The starting design is a 75-residue minibinder that rests its first and third helices and a loop against a DUF1963 domain-containing protein from Bacillota. None of the binders here has been made or tested; all structures and binding effects are predictions.

Target: MSIEVIFKGVENGSNVARLGGYSFLPESIDWPLNPDGDKLTLVLCLPTDFLNKTLDLNLPEEHVLSVFTTYKKDDYFLDSITFHGDEEELKNIKKGYTKVLLHKAGDIRNESDFLIPAQEFVFGDEVNLDLEEVDEEDFDDIEIYCGSLIGNKPSLLQVENMGLDDYQFCLQIYGGDFPEGFQDVFSLSDSVGYLFLNKNVDHAGVFFTQCT

Starting design: LDLTPKEVLEAASTVRAEKRFRNTKGLDLDDPRDRRIYDLVAGVLEEKGDAYYAGKTYRERADFLIEHAQKRAAQ

Modelled complex:
Amino acid sequence: MSIEVIFKGVENGSNVARLGGYSFLPESIDWPLNPDGDKLTLVLCLPTDFLNKTLDLNLPEEHVLSVFTTYKKDDYFLDSITFHGDEEELKNIKKGYTKVLLHKAGDIRNESDFLIPAQEFVFGDEVNLDLEEVDEEDFDDIEIYCGSLIGNKPSLLQVENMGLDDYQFCLQIYGGDFPEGFQDVFSLSDSVGYLFLNKNVDHAGVFFTQCT
Amino acid sequence: LDLTPKEVLEAASTVRAEKRFRNTKGLDLDDPRDRRIYDLVAGVLEEKGDAYYAGKTYRERADFLIEHAQKRAAQ
Repeated sequence: MSIEVIFKGVENGSNVARLGGYSFLPESIDWPLNPDGDKLTLVLCLPTDFLNKTLDLNLPEEHVLSVFTTYKKDDYFLDSITFHGDEEELKNIKKGYTKVLLHKAGDIRNESDFLIPAQEFVFGDEVNLDLEEVDEEDFDDIEIYCGSLIGNKPSLLQVENMGLDDYQFCLQIYGGDFPEGFQDVFSLSDSVGYLFLNKNVDHAGVFFTQCT
Repeated sequence: LDLTPKEVLEAASTVRAEKRFRNTKGLDLDDPRDRRIYDLVAGVLEEKGDAYYAGKTYRERADFLIEHAQKRAAQ
């Protein structure tokens, strides 16, 4: 079951599931950098209470799952955050051009060059993602759901072939759902970001984008 | 015409989205510059689409579009 996510502006430090805003990353943890040494930008703030209730998870209390991405508004960065199933692309994502961090909630903080205005998650309608019987030769011609949602299934063709066996889907975010001035946070406005959580506790998960 | 990777990839995404009856937010097709970029990129994809997609990273696709759109603009 997957549910549409709609967005509503909220105070940047709000303790809710949101796009952007201030991070709750404790000062004891260095602000995340990518392999090039660029400061990452907070894209998602997901209190573990929200995730546990929404997805029936058992994440630690008083924690936040934070998603940070490479965002270079006046430069090219699309290849560093994309993954379509190529093993080399996944290795690139795991090098840390995006980062998914599970941490205790600290005080509000921002060390990025960019602060995305906070947008609180609001639940919409249930979404049907039945993609099982599509021929591979038709993949370029079919209409794929590209909206923001949270639940058990992404809107991805052949996700089982993407080498994500150690992960479970959490949510996807349509780049166009970011506030004005930030619809390029995933580089192209039609890009979709996907969050998968680690089934093990070694690291919290992976985040990557796809575009057409 | 001074093209960027972002503009040409947005145009390519917009061409594909229109074939699927979707709107994109990266170009304003009522803006004359965006419209011209769209028309040039659409022409490149119609003529050379197979070469555009074959084994290319997004940077390589952007470079391909910039090269061929500039050639079309010079004609």

The first helix runs along the target's L188, S189 and D190, and the loop after it reaches the same stretch. The third helix sits by the target's Y76, D79 and H84. Each mutant is compared with the parent, the best design so far.

## L9F

The binder's L9 rests against the target's L188. Is L9F better, worse or a tie? Far worse, by prediction. No reliable bound arrangement emerges, perhaps because the rigid ring cannot fit where leucine does.

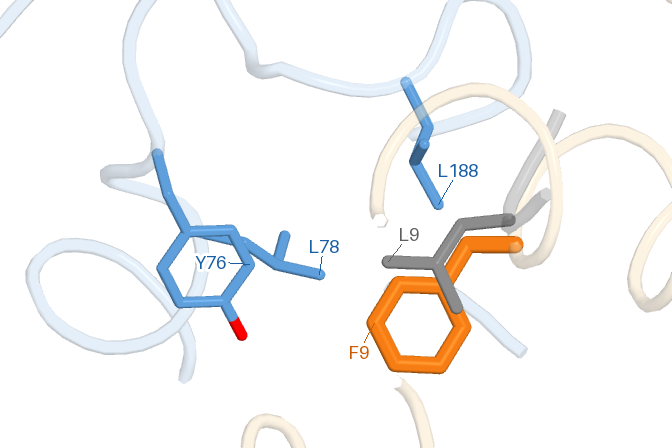
L9F by the target's Y76, L78 and L188, with the old side chain gray, the new one orange and target residues blue. Dashes in these pictures mark polar contacts in a single prediction; the discussion ignores those that don't recur across predictions.

## E10Y/R22V/K25Q

The binder's E10 and K25 hydrogen-bond to the target's S189, and R22 forms a salt bridge with target D190. Does E10Y/R22V/K25Q bring stronger binding? No, predicted binding weakens sharply. The mutant cannot be placed with confidence. Lost polar contacts may be responsible, though no edit can be singled out.

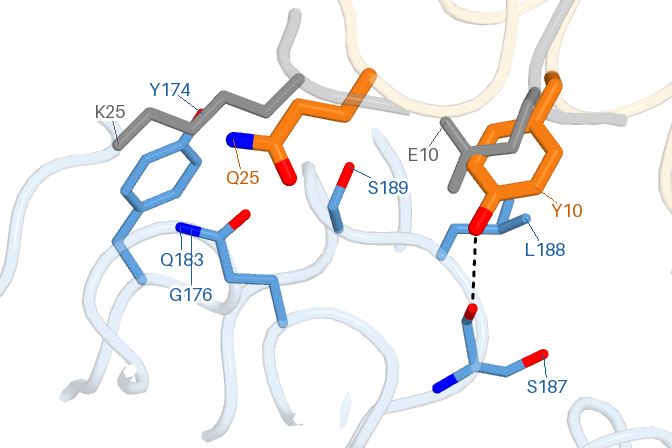
E10Y and K25Q by the target's Y174, G176, Q183, S187, L188 and S189.

## A17S

A17, in the binder's first helix, has no lasting target contact. Can A17S be regarded as beneficial? Yes, it is predicted to help, and this mutant becomes the parent. Serine only grazes the target's D190 and T212, but binder F21 now meets target I144 and C146, while binder R22 loses its salt bridge. A small hydroxyl may suit this polar spot.

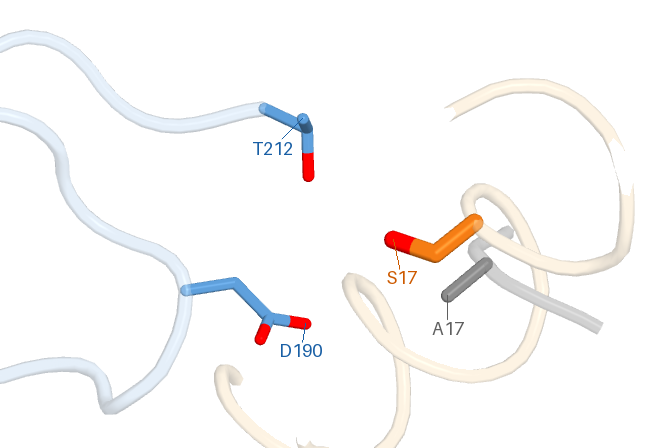
A17S by the target's D190 and T212.

## K6I/T24H/R59K

Binder K6 pairs with target D184, binder T24 brushes target Y174 and D190, and binder R59 holds target Y76 and D79 through its backbone. Would you expect K6I/T24H/R59K to destabilise the complex? No, the modelled complex is likely stabilised, and all three edits carry forward.

I6 lies against the target's Y76 and L188, H24 hydrogen-bonds to target D190, and K59 keeps arginine's contacts. The new hydrophobic contact or hydrogen bond could explain the gain, but their effects are not separated.

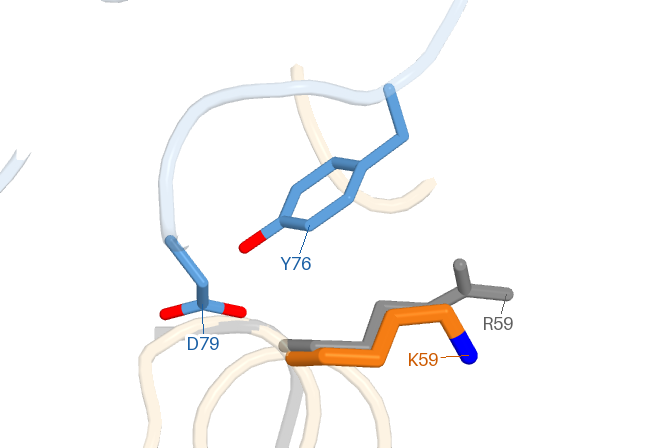
R59K by the target's Y76 and D79.

## L9E/R20D/F21L

Binder L9 touches target L188, and binder R20 skims target C146. In the binder's loop, F21 nestles among the target's C146, L157, Y174 and D190. Does L9E/R20D/F21L improve affinity? No, predicted affinity drops steeply, and no dependable pose remains. Adding negative charges near an acidic target while trimming hydrophobic surface is a plausible cause.

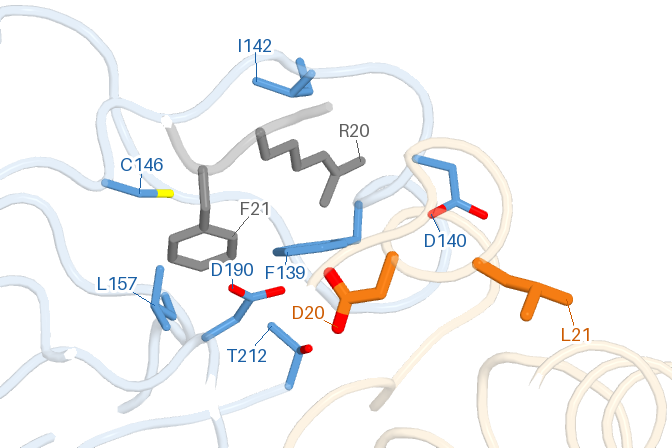
F21L and R20D, laid onto the parent's pose, by the target's F139, D140, I142, C146, L157, D190 and T212.

## I6Y/R20I/Y58S

Binder I6 touches target Y76 and L188, while binder R20 is hardly engaged. Y58, in the third helix, fits against the target's L78, T82, H84 and C211, with hydrogen bonds too. Weaker or stronger with I6Y/R20I/Y58S? Weaker, as computed.

The binder shifts: Y6 retains target L188, I20 reaches target F139 and I144, and S58 contacts target Y76, L78 and D79. These contacts may not repay the loss of the Y58 ring, though any of the edits could contribute.

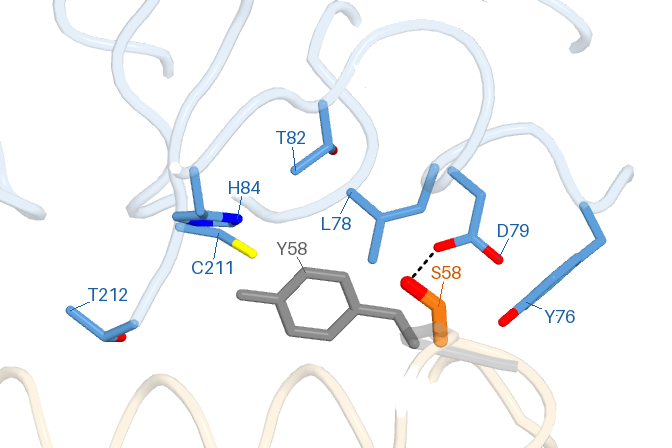
Y58S by the target's Y76, L78, D79, T82, H84, C211 and T212.

## R16K

From the first helix, R16 hydrogen-bonds to the backbone of target T212. Better, worse or a tie for R16K? A predicted tie, so the parent stays. Lysine finds no steady partner, suggesting that arginine's contact adds little.

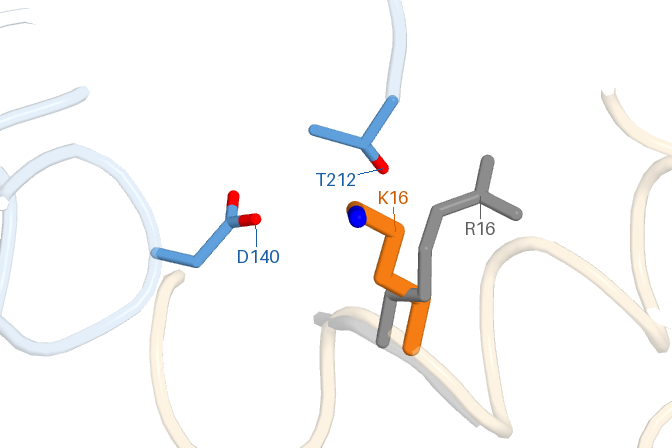
R16K by the target's D140 and T212.

## I6K/F21R/H24F

The binder's I6 and F21 cover hydrophobic patches around target L188 and Y174, respectively, and its H24 bonds to target D190. Does I6K/F21R/H24F bind more strongly than the parent? No, modelled binding weakens.

In a shifted pose, K6 pairs with target D184, R21 merely grazes target E143, and F24 meets target C146, Y174 and D190. Losing the F21 ring may be costly, but that edit is not isolated.

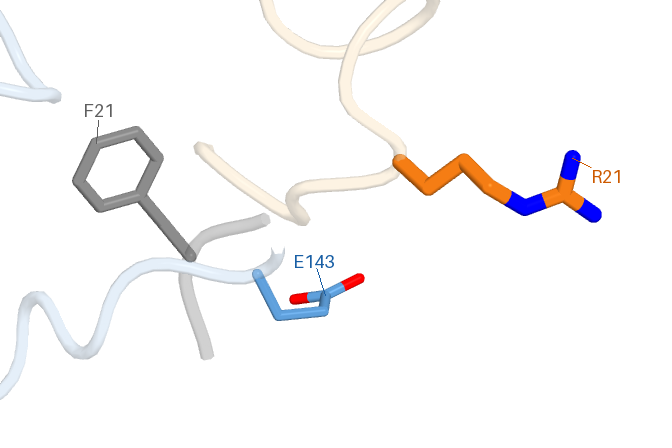
F21R by the target's E143, with the parent laid onto the new pose.

## N23D

The binder's loop residue N23 hydrogen-bonds to the target's Y174 and G176. Is N23D beneficial? No, it is predicted to be inconsequential. The backbone bond to target Y174 survives, and the lost contact with target G176 seems dispensable.

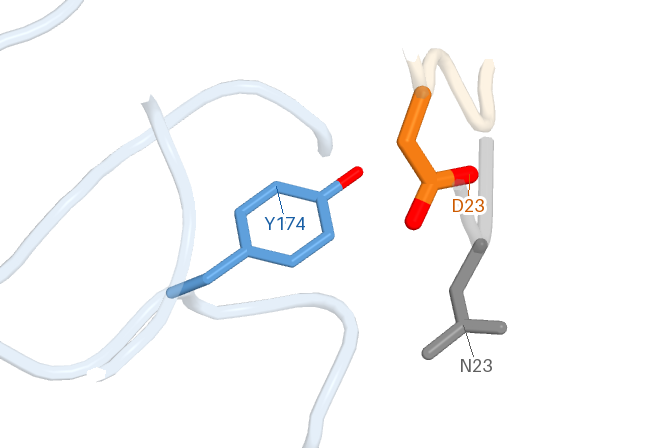
N23D by the target's Y174, with the parent laid onto the new pose.

## H24F

In the same loop, H24 touches and hydrogen-bonds to target D190. Would you expect H24F alone to destabilise the complex? No, the prediction is a more stable complex, and this becomes the parent.

Phenylalanine lies against the target's S189 and D190, while the binder's S13 and S17 gain hydrogen bonds to that aspartate. The ring may supply a snug cover while the serines satisfy the charge. The setback with I6K/F21R/H24F therefore probably involves its other edits.

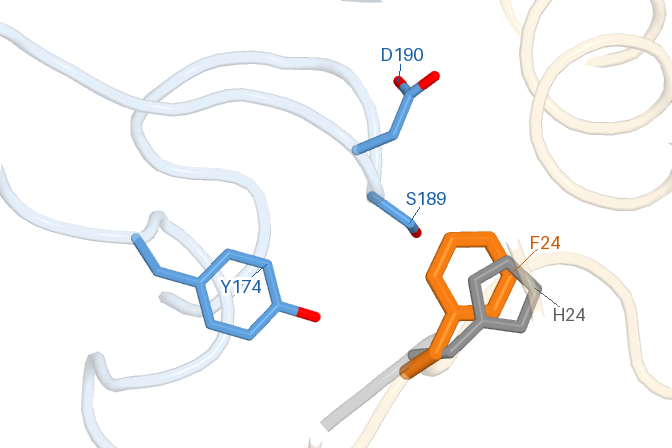
H24F by the target's Y174, S189 and D190.

## L9W

The binder's L9 still leans on target L188. Could L9W improve affinity? No, computed affinity falls heavily. As with phenylalanine, no convincing pose appears, which suggests there is little room for an aromatic ring.

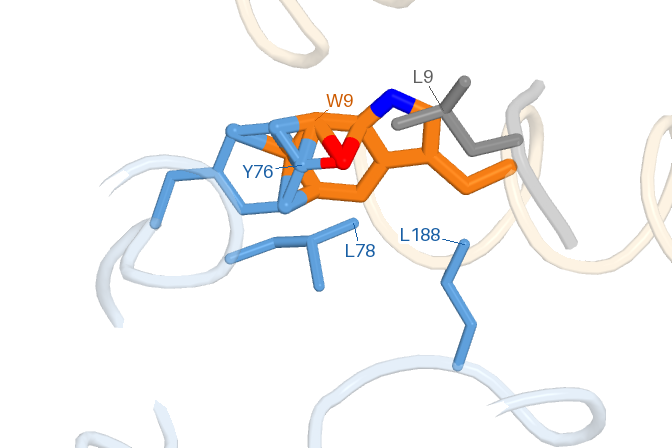
L9W by the target's Y76, L78 and L188.

## L9R

L9R puts a positive charge in place of that leucine beside target L188. Weaker or stronger? Weaker in the prediction, though less drastically than with the rings. Arginine still touches target L188, but binder E10 no longer does. A flexible chain may squeeze in while its charge suits the hydrophobic site poorly.

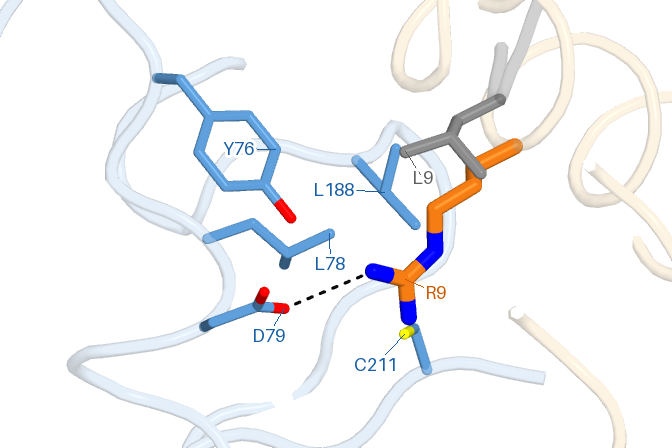
L9R by the target's Y76, L78, D79, L188 and C211.

## Q70E

Q70, in the binder's third helix, makes no sustained target contact. Is Q70E better, worse or a tie? It computes as a tie. Glutamate has no partner either, so the charge probably sits too far away to matter.

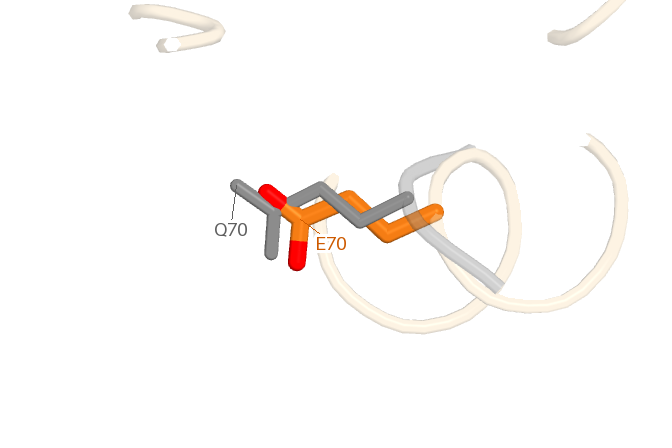
Q70E, with no target residue close enough to draw.

## K59H

The binder's K59 rests on target Y76, and its backbone bonds to target Y76 and D79. Does K59H strengthen binding? No, predicted binding roughly matches the parent's. Histidine keeps the same contacts, presumably because backbone bonds depend little on the side chain.

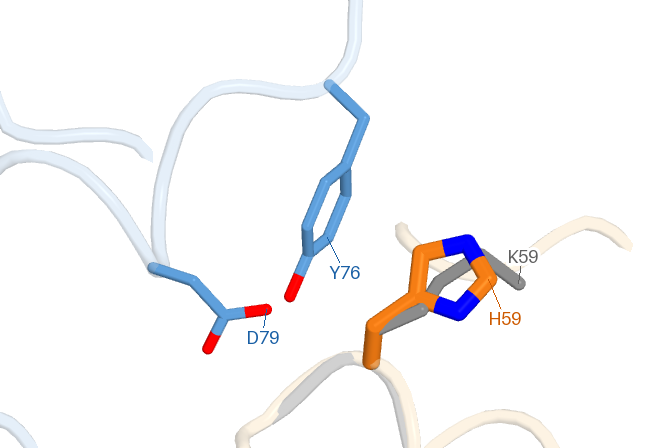
K59H by the target's Y76 and D79.

## E10W

E10, in the first helix, touches target L188 and hydrogen-bonds to the side chain and backbone of target S189. Can E10W be counted as beneficial? No, it is predicted to be highly detrimental. Tryptophan only skims the target's L188, S189 and D190, and the binder shifts. The bulky ring probably cannot replace glutamate as a hydrogen-bond acceptor.

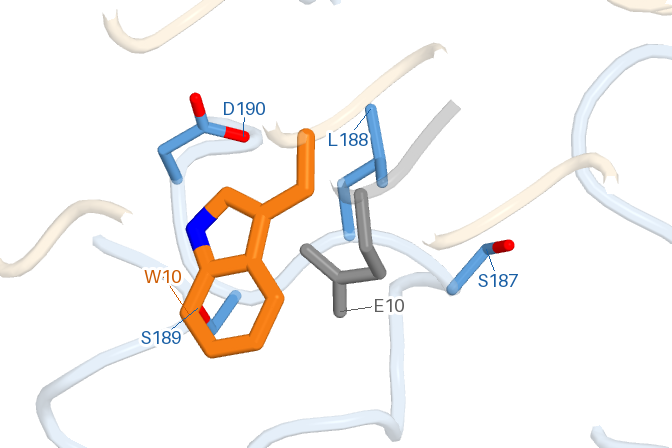
E10W by the target's S187, L188, S189 and D190.

## R16H

The binder's R16 still bonds to the backbone of target T212. Would you expect R16H to destabilise the complex? No, modelled stability stays about the same, and the parent is kept. Histidine also hydrogen-bonds to target T212, though the tie with lysine suggests that such a bond is optional.

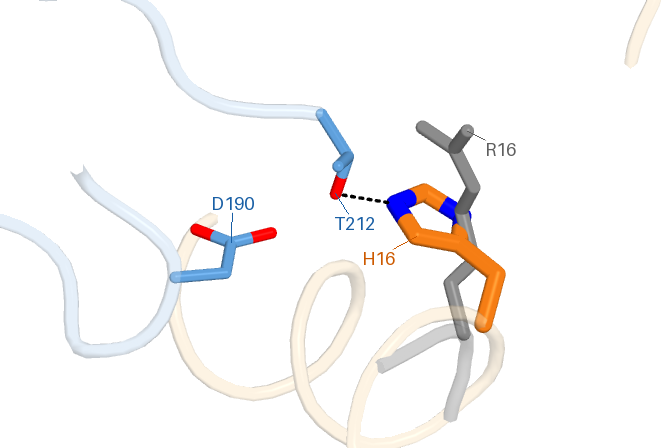
R16H by the target's D190 and T212.

## What the target wants

The best design carries K6I/A17S/T24F/R59K and is predicted to bind far better than the start, with a confidently modelled interface.

Final design: LDLTPIEVLEAASTVRSEKRFRNFKGLDLDDPRDRRIYDLVAGVLEEKGDAYYAGKTYKERADFLIEHAQKRAAQ

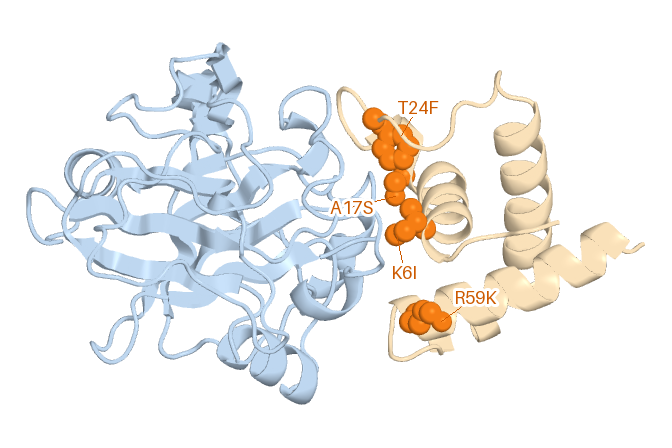
The final complex, with the target pale blue, the binder pale orange and side chains that differ from the start as orange spheres.

The predictions favor a binder built around the target's L188, S189 and D190. On the first helix, that means leucine at 9 for hydrophobic fit, glutamate at 10 to accept hydrogen bonds, and small hydroxyls at 13 and 17 for target D190. In the loop, phenylalanine beats histidine at 24.

The binder's aromatic F21 and Y58 make broad contacts, and its hydrophobic I6 meets target Y76. All look worth keeping, although they change only in combined edits. Binder positions 16, 23, 59 and 70 tolerate the substitutions tried. The predictions argue against rings or charges at binder position 9, bulky aromatics at 10 and, less certainly, removing the rings at 21 and 58.